Scientist: The target is a YciI family protein from Amycolatopsis: MFIVLIDYTAPVEEVDYLLADHAKWLDRHFGAGEFLAAGRRAPHSGCVIVTRPMPQVKLEAVLAANPIVQRRLAQFRIIEFNATRTAPELRLVNEALVV

The starting antibody Fv, with its heavy chain (HC) and light chain (LC) each numbered sequentially, is: VH: EVQLQQSGPELVQPGASVKISCKTSGYTFTEQAFHWVKQSHGKSLEWIGGIYARNDDTSYKQSFKDKATLTVDKSSSTAYMELNSLTSEDSAVYYCATEYKNYWGQGTLVTVSA VL: DILLTQSPAILSVSPGERVSFSCRASQSVLAILHWFQQRINGSPRLLIEYASVLESGIPSRFSGSGSGTDFTLTINSVESEDIADYYCQQILSDPYTFGSGTKLEIK

Co-folded model of the target and the binder:
């Protein structure tokens, strides 16, 4: 699994013009079954995304296409981890249970 | 495995409308996204539009905005495309596809005859 | 709209040969390009997503490379079952667009 940190590198006013495009990008990757959760970091510091397992090269391509990242108004960091403990709602991503 | 089953072939008169169905099976996915693609005989694939089942949000290629209407029925896991005011140029095979892992239906042949 | 130009229109090769399909975009699509196979009377099937990621269940003789505007699909050793039309698709920008296709024929 991955945790993605998107850090804004521009004033919030410039980022706000892209939030509708960012939401469409999120919907796409939720609809593709790639993202599990996403939310804003407070206050206005960026976005956090939790993803399903995938090849890291794919995740990097997905993130590079983010509207805010494309316009160089944000940067991303990727944290990979093995989800060996999960709440029941997240059992399908529990890597200790994958055979 | 996900399967997309499209409705059968349509033979229709010019000026008529058709509604093509695309039923998903093999998984439940409350945030399904569907795309529709046209393939005219001997031609390439052309994206028509997409719909997110979560909120019924739609996107259309400009040339199809007045031609196609996309809808979803979440309770039956079925996506629909309605084509209106049919002409001979609308004769094609129409595919539905999921955003999730790019599953494709078998295609629906629409033939508009004079 | 982003135009995808595929060349050549037809590739004719012998079994076991290495073959490459070209797709060129009219503007950068980053790595947001997919490759599809369509056999006669069949639906399109995803081979490669995001320029280089092999789809599950696709033979390892298929590979993809490229970014920006120039992309290549490669079959390392062509088999008779690979007779099909091959399409690239970009999904970076609405409207999503497909290339014109390249037909693979086996001698």

Colleague: All structures and binding changes here are computed predictions, not lab measurements.

Scientist: Would a mutant with HC p.Ala33Tyr, HC p.Tyr52Phe and LC p.Ile91Val lose grip on the target?

Colleague: No, its predicted grip tightens, and it becomes the parent sequence. HC Ala33 makes no lasting contact, whereas tyrosine reaches target Asp27, Arg28 and Gly31 on a helix and hydrogen-bonds to Arg28. HC Phe52 keeps Asp27, but both it and LC Val91 give up Arg28. The new tyrosine plausibly helps, though the three mutations can't be separated.

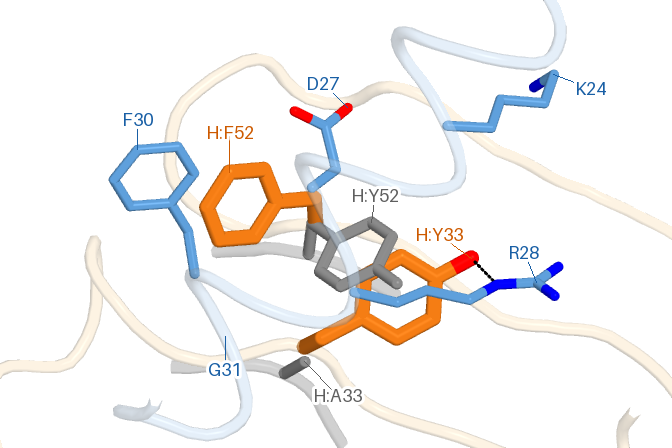
HC p.Tyr52Phe and p.Ala33Tyr near target Asp27, Arg28 and Gly31, with old side chains gray, new ones orange and target residues blue. Only one of the repeated predictions is pictured each time, with dashes for its possible hydrogen bonds; some don't hold up in repeat predictions, and the text doesn't count them.

Scientist: What happens to binding with HC p.Phe52Tyr, p.Thr58Asp and p.Ser59Gln?

Colleague: Predicted binding is roughly unchanged, so the parent sequence stays. HC Tyr52 adds contact with target Gly31, while HC Gln59 loses serine's hydrogen bond to target Lys24. HC residue 58 bonds to Lys24 through its backbone, which may explain why that link survives the swap.

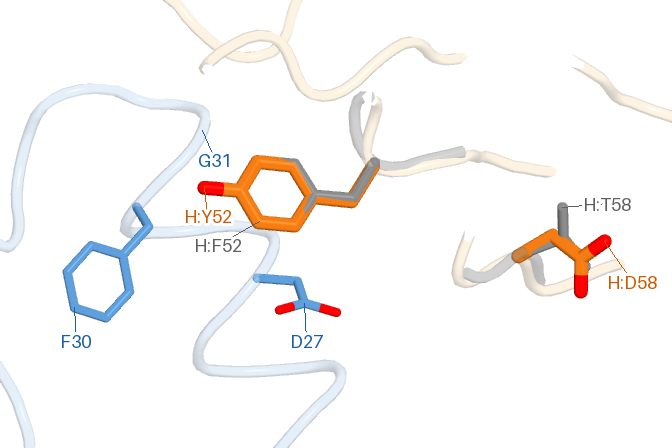
HC p.Phe52Tyr and p.Thr58Asp with target Asp27, Phe30 and Gly31.

Scientist: Where does a mutant with HC p.Glu99Arg, LC p.Leu30Val and LC p.Glu49Arg land relative to the parent sequence?

Colleague: Far below it, with no reliable binding arrangement predicted. In the parent sequence, HC Glu99 rests against target Gly31 and Ala32, LC Leu30 touches target Ala64, and LC Glu49 forms a salt bridge with target Lys58. Putting arginines near the target's positive Lys58 and Arg28 could cause repulsion.

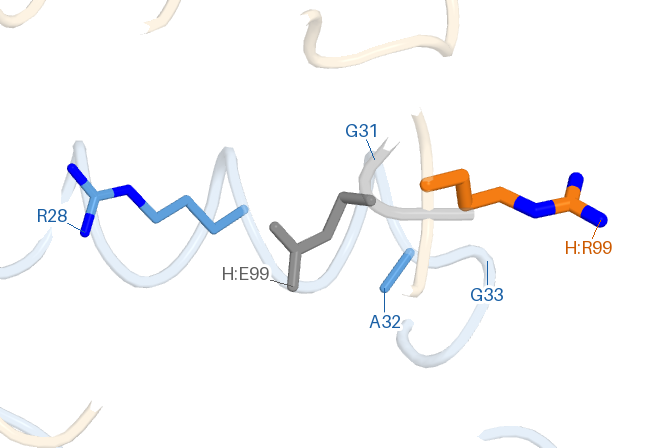
HC p.Glu99Arg, overlaid on the parent sequence's pose, with target Arg28, Gly31 and Ala32.

Scientist: With HC p.Glu99Met alone, does the antibody hold on as well as before?

Colleague: Yes, and even better in the prediction, so we carry it forward. This CDR-H3 residue now lies against target Arg28 and Ala32 instead of Gly31 and Ala32, and HC Ser59 gains a hydrogen bond to Arg28. Flexible, uncharged methionine probably suits alanine's methyl group and arginine's hydrocarbon stem better than a carboxylate does.

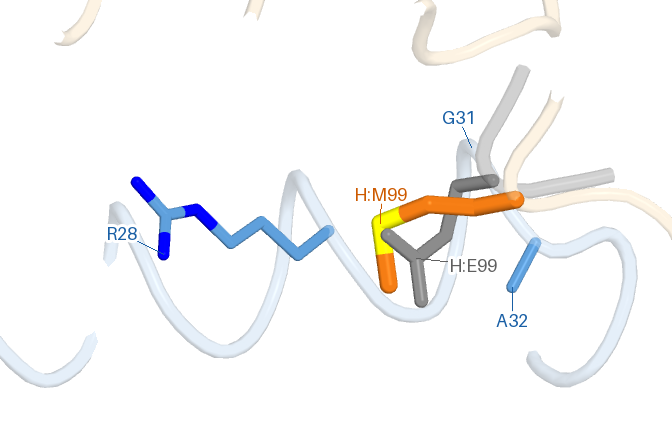
HC p.Glu99Met with target Arg28, Gly31 and Ala32.

Scientist: Should I expect LC p.Ala31Lys to leave binding intact, or change it?

Colleague: Expect it to stay intact, and we keep the parent sequence. Either side chain only grazes target Ala61, suggesting a peripheral position. A salt bridge from HC Asp57 to target Lys24 disappears at little apparent cost.

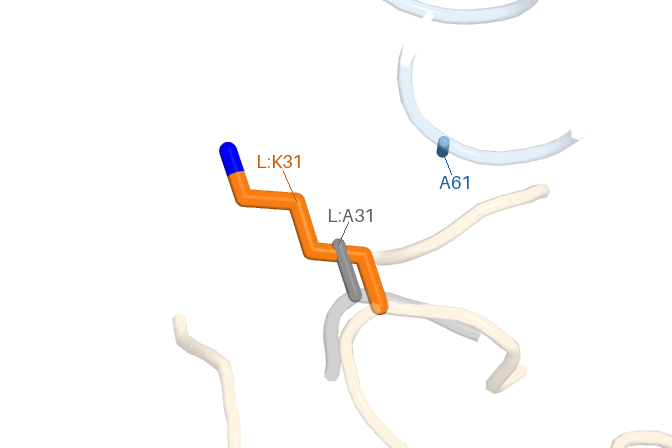
LC p.Ala31Lys beside target Ala61.

Scientist: Would HC p.Tyr33Trp with LC p.Val53Thr weaken the grip?

Colleague: Yes, the predicted grip loosens sharply. HC Trp33 still covers the helix and bonds to target Asp27's backbone, but tyrosine's hydrogen bonds to target Arg28 and Gly31 are gone, as are HC Ser59's to Lys24 and Arg28. LC Thr53 only brushes target Lys58, where valine sits snugly. Either mutation could be responsible.

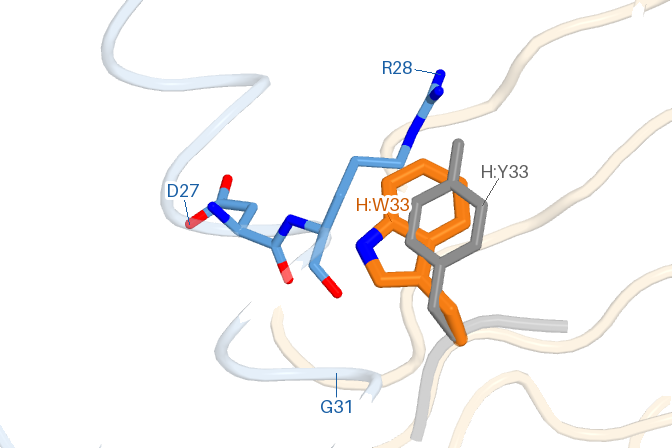
HC p.Tyr33Trp with target Asp27, Arg28 and Gly31.

Scientist: What happens if we go with HC p.Phe52Trp, HC p.Asn55Leu and LC p.Tyr96Glu?

Colleague: Predicted binding gets much weaker, and no convincing complex emerges. In the parent sequence, HC Phe52 lies against target Asp27 and Gly31, HC Asn55 hydrogen-bonds to Asp27, and LC Tyr96 to target Arg28. Leucine's side chain cannot hydrogen-bond, tryptophan may crowd the helix, and glutamate may be too short to replace tyrosine.

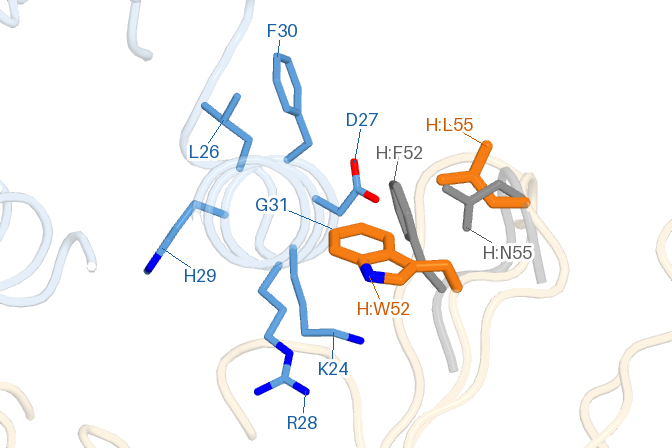
HC p.Phe52Trp and p.Asn55Leu, overlaid on the parent sequence's pose, with target Asp27, Arg28 and Gly31.

Scientist: Where does LC p.Tyr50Asn land?

Colleague: Far below the parent sequence, without a dependable predicted pose. In CDR-L2, LC Tyr50 spans target Lys58, Ala61 and Val62 on a second helix. Small, polar asparagine probably cannot cover that largely nonpolar patch. As this is the only mutation, the loss traces to this position.

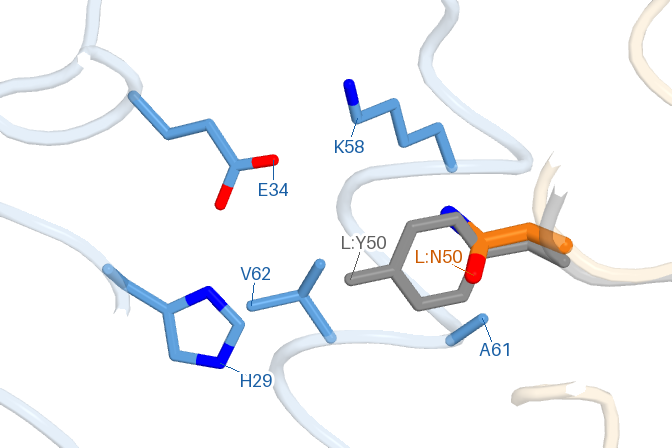
LC p.Tyr50Asn, overlaid on the parent sequence's pose, with target Lys58, Ala61 and Val62.

Scientist: Does a mutant with LC p.Leu30Gly and p.Asp94Thr hold on as well?

Colleague: No, it is predicted to hold far less well. Glycine gives up leucine's contacts with target Ala64, Ala65 and Gln70, and threonine loses aspartate's salt bridge to target Arg28. HC Tyr33 also lets go of Arg28, and new hydrogen bonds elsewhere apparently fail to compensate.

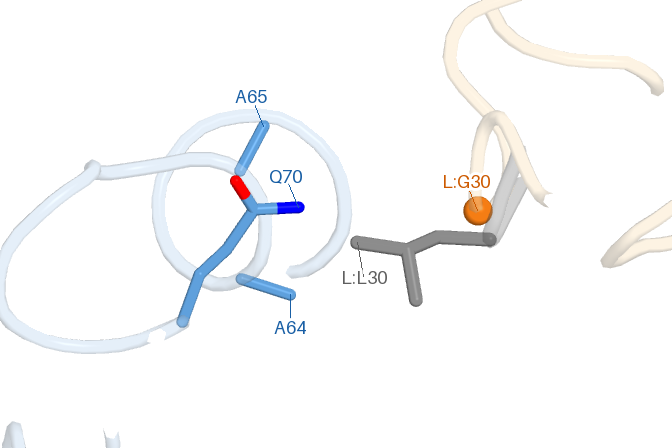
LC p.Leu30Gly with target Ala64, Ala65 and Gln70.

Scientist: Should I expect HC p.Tyr33Met with LC p.Ser52Lys to change binding?

Colleague: Yes, expect a change for the worse. HC Met33 touches target Asp27, Arg28 and Gly31 but makes neither of tyrosine's hydrogen bonds, and nearby polar links to Asp27 and Lys24 vanish. LC residue 52 loses only a glancing contact with target Val57, so I suspect the HC mutation.

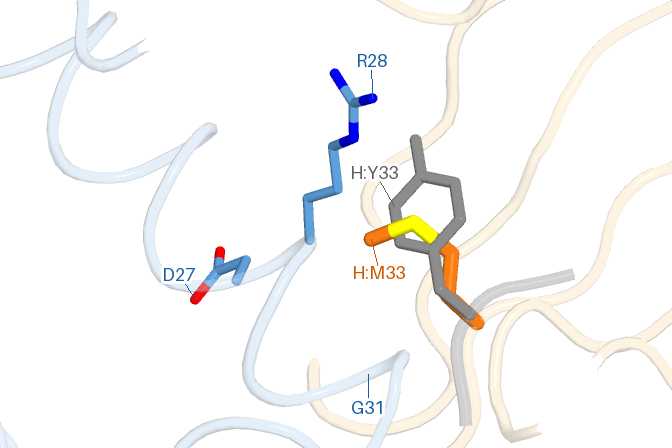
HC p.Tyr33Met with target Asp27, Arg28 and Gly31.

Scientist: Would HC p.Thr28Asp with LC p.Ile32Met loosen the grip?

Colleague: No, the modelled grip tightens, making this the parent sequence. HC residue 28 has no stable target contact either way, and LC Met32 keeps target Ala65 but loses Ala61, so direct contacts don't explain the gain. Elsewhere, HC Tyr27 hydrogen-bonds to target Arg52, LC Tyr50 to target Glu34, and LC Asp94 replaces HC Asp57 in pairing with target Lys24.

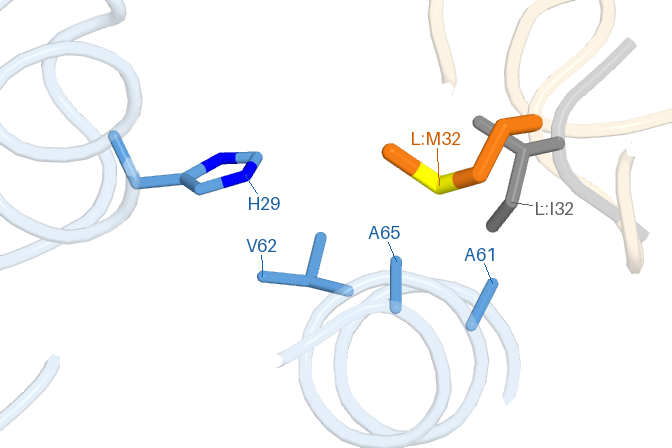
LC p.Ile32Met with target Ala61, Val62 and Ala65.

Scientist: What happens with HC p.Tyr33Gln, LC p.Tyr50Leu and LC p.Tyr96Trp?

Colleague: Binding is predicted to fall steeply. HC Gln33 bonds to target Asp27's backbone instead of Arg28 and Gly31. LC Leu50 keeps target Lys58 and Ala61 but loses Val62 and Glu34, while LC Trp96 touches Arg28 without hydrogen-bonding. Each tyrosine's hydroxyl may matter, but their shares are unresolved.

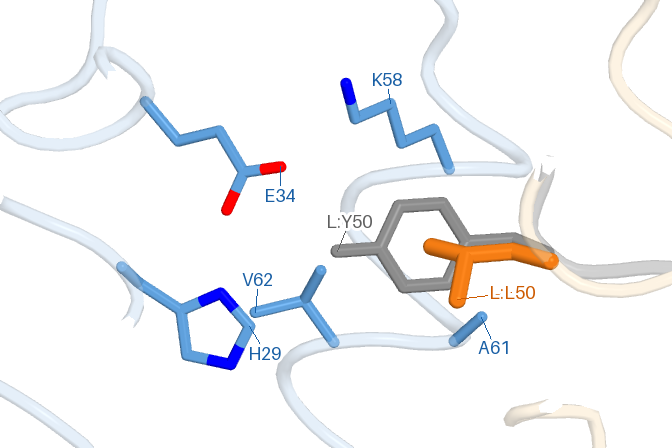
LC p.Tyr50Leu with target Glu34, Lys58, Ala61 and Val62.

Scientist: Where does HC p.Arg54Trp with LC p.Leu92Ser land?

Colleague: Below the parent sequence in predicted binding. HC Arg54 merely skims target Phe30, and tryptophan finds no lasting partner. LC Ser92 loses leucine's contact with target Ala65, a plausible nonpolar cost, and HC Tyr27's bond to target Arg52 also goes.

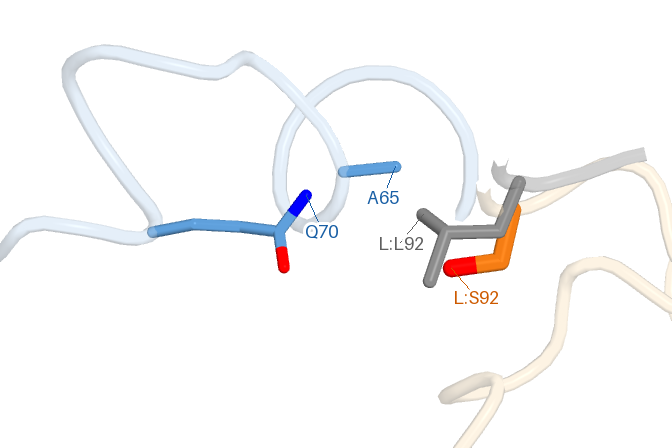
LC p.Leu92Ser with target Ala65 and Gln70.

Scientist: Does a mutant with HC p.Tyr27Asp and LC p.Asp94Trp hold on as well?

Colleague: No, its predicted hold is far weaker. HC Asp27 loses tyrosine's bond to target Arg52, perhaps lacking the reach despite its complementary charge. LC Trp94 leans on target Arg28 but cannot replace the salt bridges to Lys24 and Arg28. HC Tyr33 and Ser59 lose their hydrogen bonds to Arg28 too.

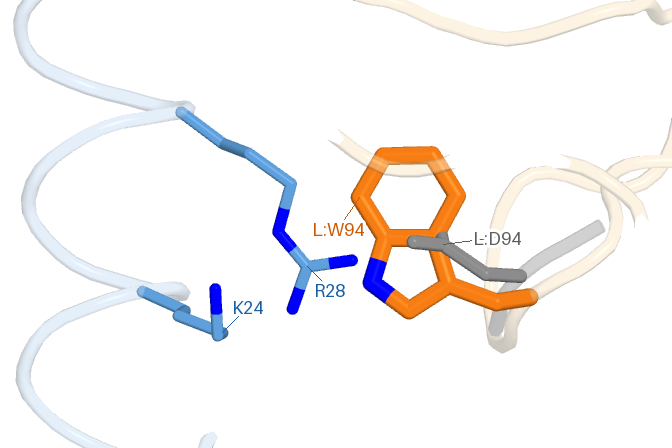
LC p.Asp94Trp with target Lys24 and Arg28.

Scientist: Should I expect LC p.Met32Val to leave binding intact?

Colleague: Yes, it is predicted to be about the same, so methionine stays. Valine only brushes target Ala61 and Ala65, and LC Tyr50's bond to target Glu34 and LC Asp94's bridge to target Lys24 lapse, while HC Asp57 regains Lys24. Neither methionine nor those two links seem essential.

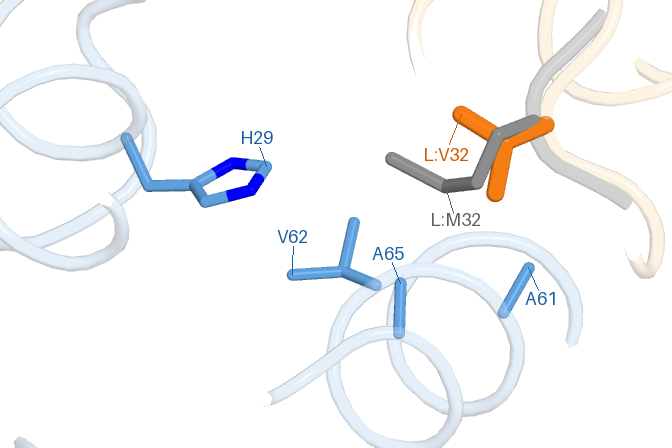
LC p.Met32Val with target Ala61, Val62 and Ala65.

Scientist: Would LC p.Leu92Ile with p.Asp94Gln lose grip?

Colleague: Yes, the predicted grip loosens. LC Ile92 shifts from target Ala65 to Gln70, and neutral LC Gln94 forfeits the salt bridges to target Lys24 and Arg28. HC Tyr33 loses its hydrogen bonds, as in every mutant replacing LC Asp94, suggesting that the two chains cooperate around Arg28.

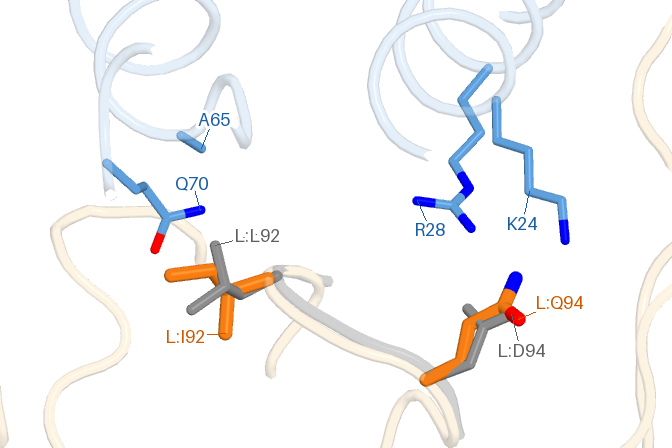
LC p.Leu92Ile and p.Asp94Gln with target Lys24, Arg28, Ala65 and Gln70.

Scientist: Which design is best overall?

Colleague: The one carrying HC p.Thr28Asp, p.Ala33Tyr, p.Tyr52Phe and p.Glu99Met with LC p.Ile32Met and p.Ile91Val. It is predicted to bind far better than the start, with a confidently modelled interface: VH: EVQLQQSGPELVQPGASVKISCKTSGYDFTEQYFHWVKQSHGKSLEWIGGIFARNDDTSYKQSFKDKATLTVDKSSSTAYMELNSLTSEDSAVYYCATMYKNYWGQGTLVTVSA VL: DILLTQSPAILSVSPGERVSFSCRASQSVLAMLHWFQQRINGSPRLLIEYASVLESGIPSRFSGSGSGTDFTLTINSVESEDIADYYCQQVLSDPYTFGSGTKLEIK

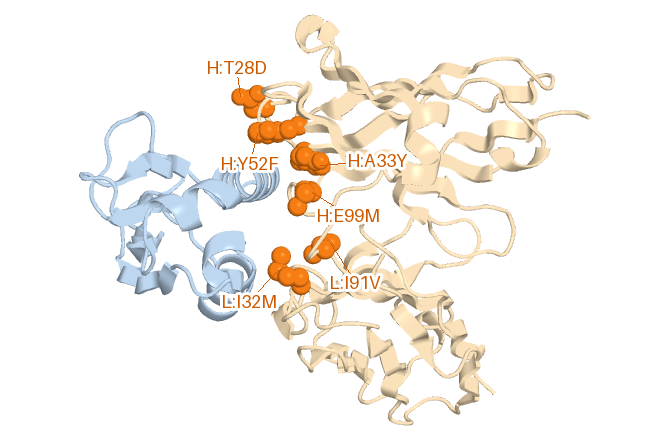
The whole final complex, with the target pale blue, the binder pale orange and side chains differing from the start as orange spheres.

Scientist: So what does this target want from a binder?

Colleague: The predictions favor surrounding target Arg28 with hydrogen bonds from HC Tyr33, HC Ser59 and LC Tyr96, a negative charge at LC 94, and uncharged methionine at HC 99. Target Asp27 suits an aromatic ring at HC 52 and a polar partner at HC 55. On the second helix, they favor LC Tyr50 across target Lys58, Ala61 and Val62, LC Glu49 opposite Lys58, and LC Leu30 and Leu92 against Ala65. LC 31 and 32 look tolerant.

The clearest thing to avoid is a small polar replacement for LC Tyr50. Replacing HC Tyr33 or LC Asp94, trimming those leucines, and placing positive charges near target Arg28 or Lys58 also look unfavorable, though that evidence comes from combined mutations.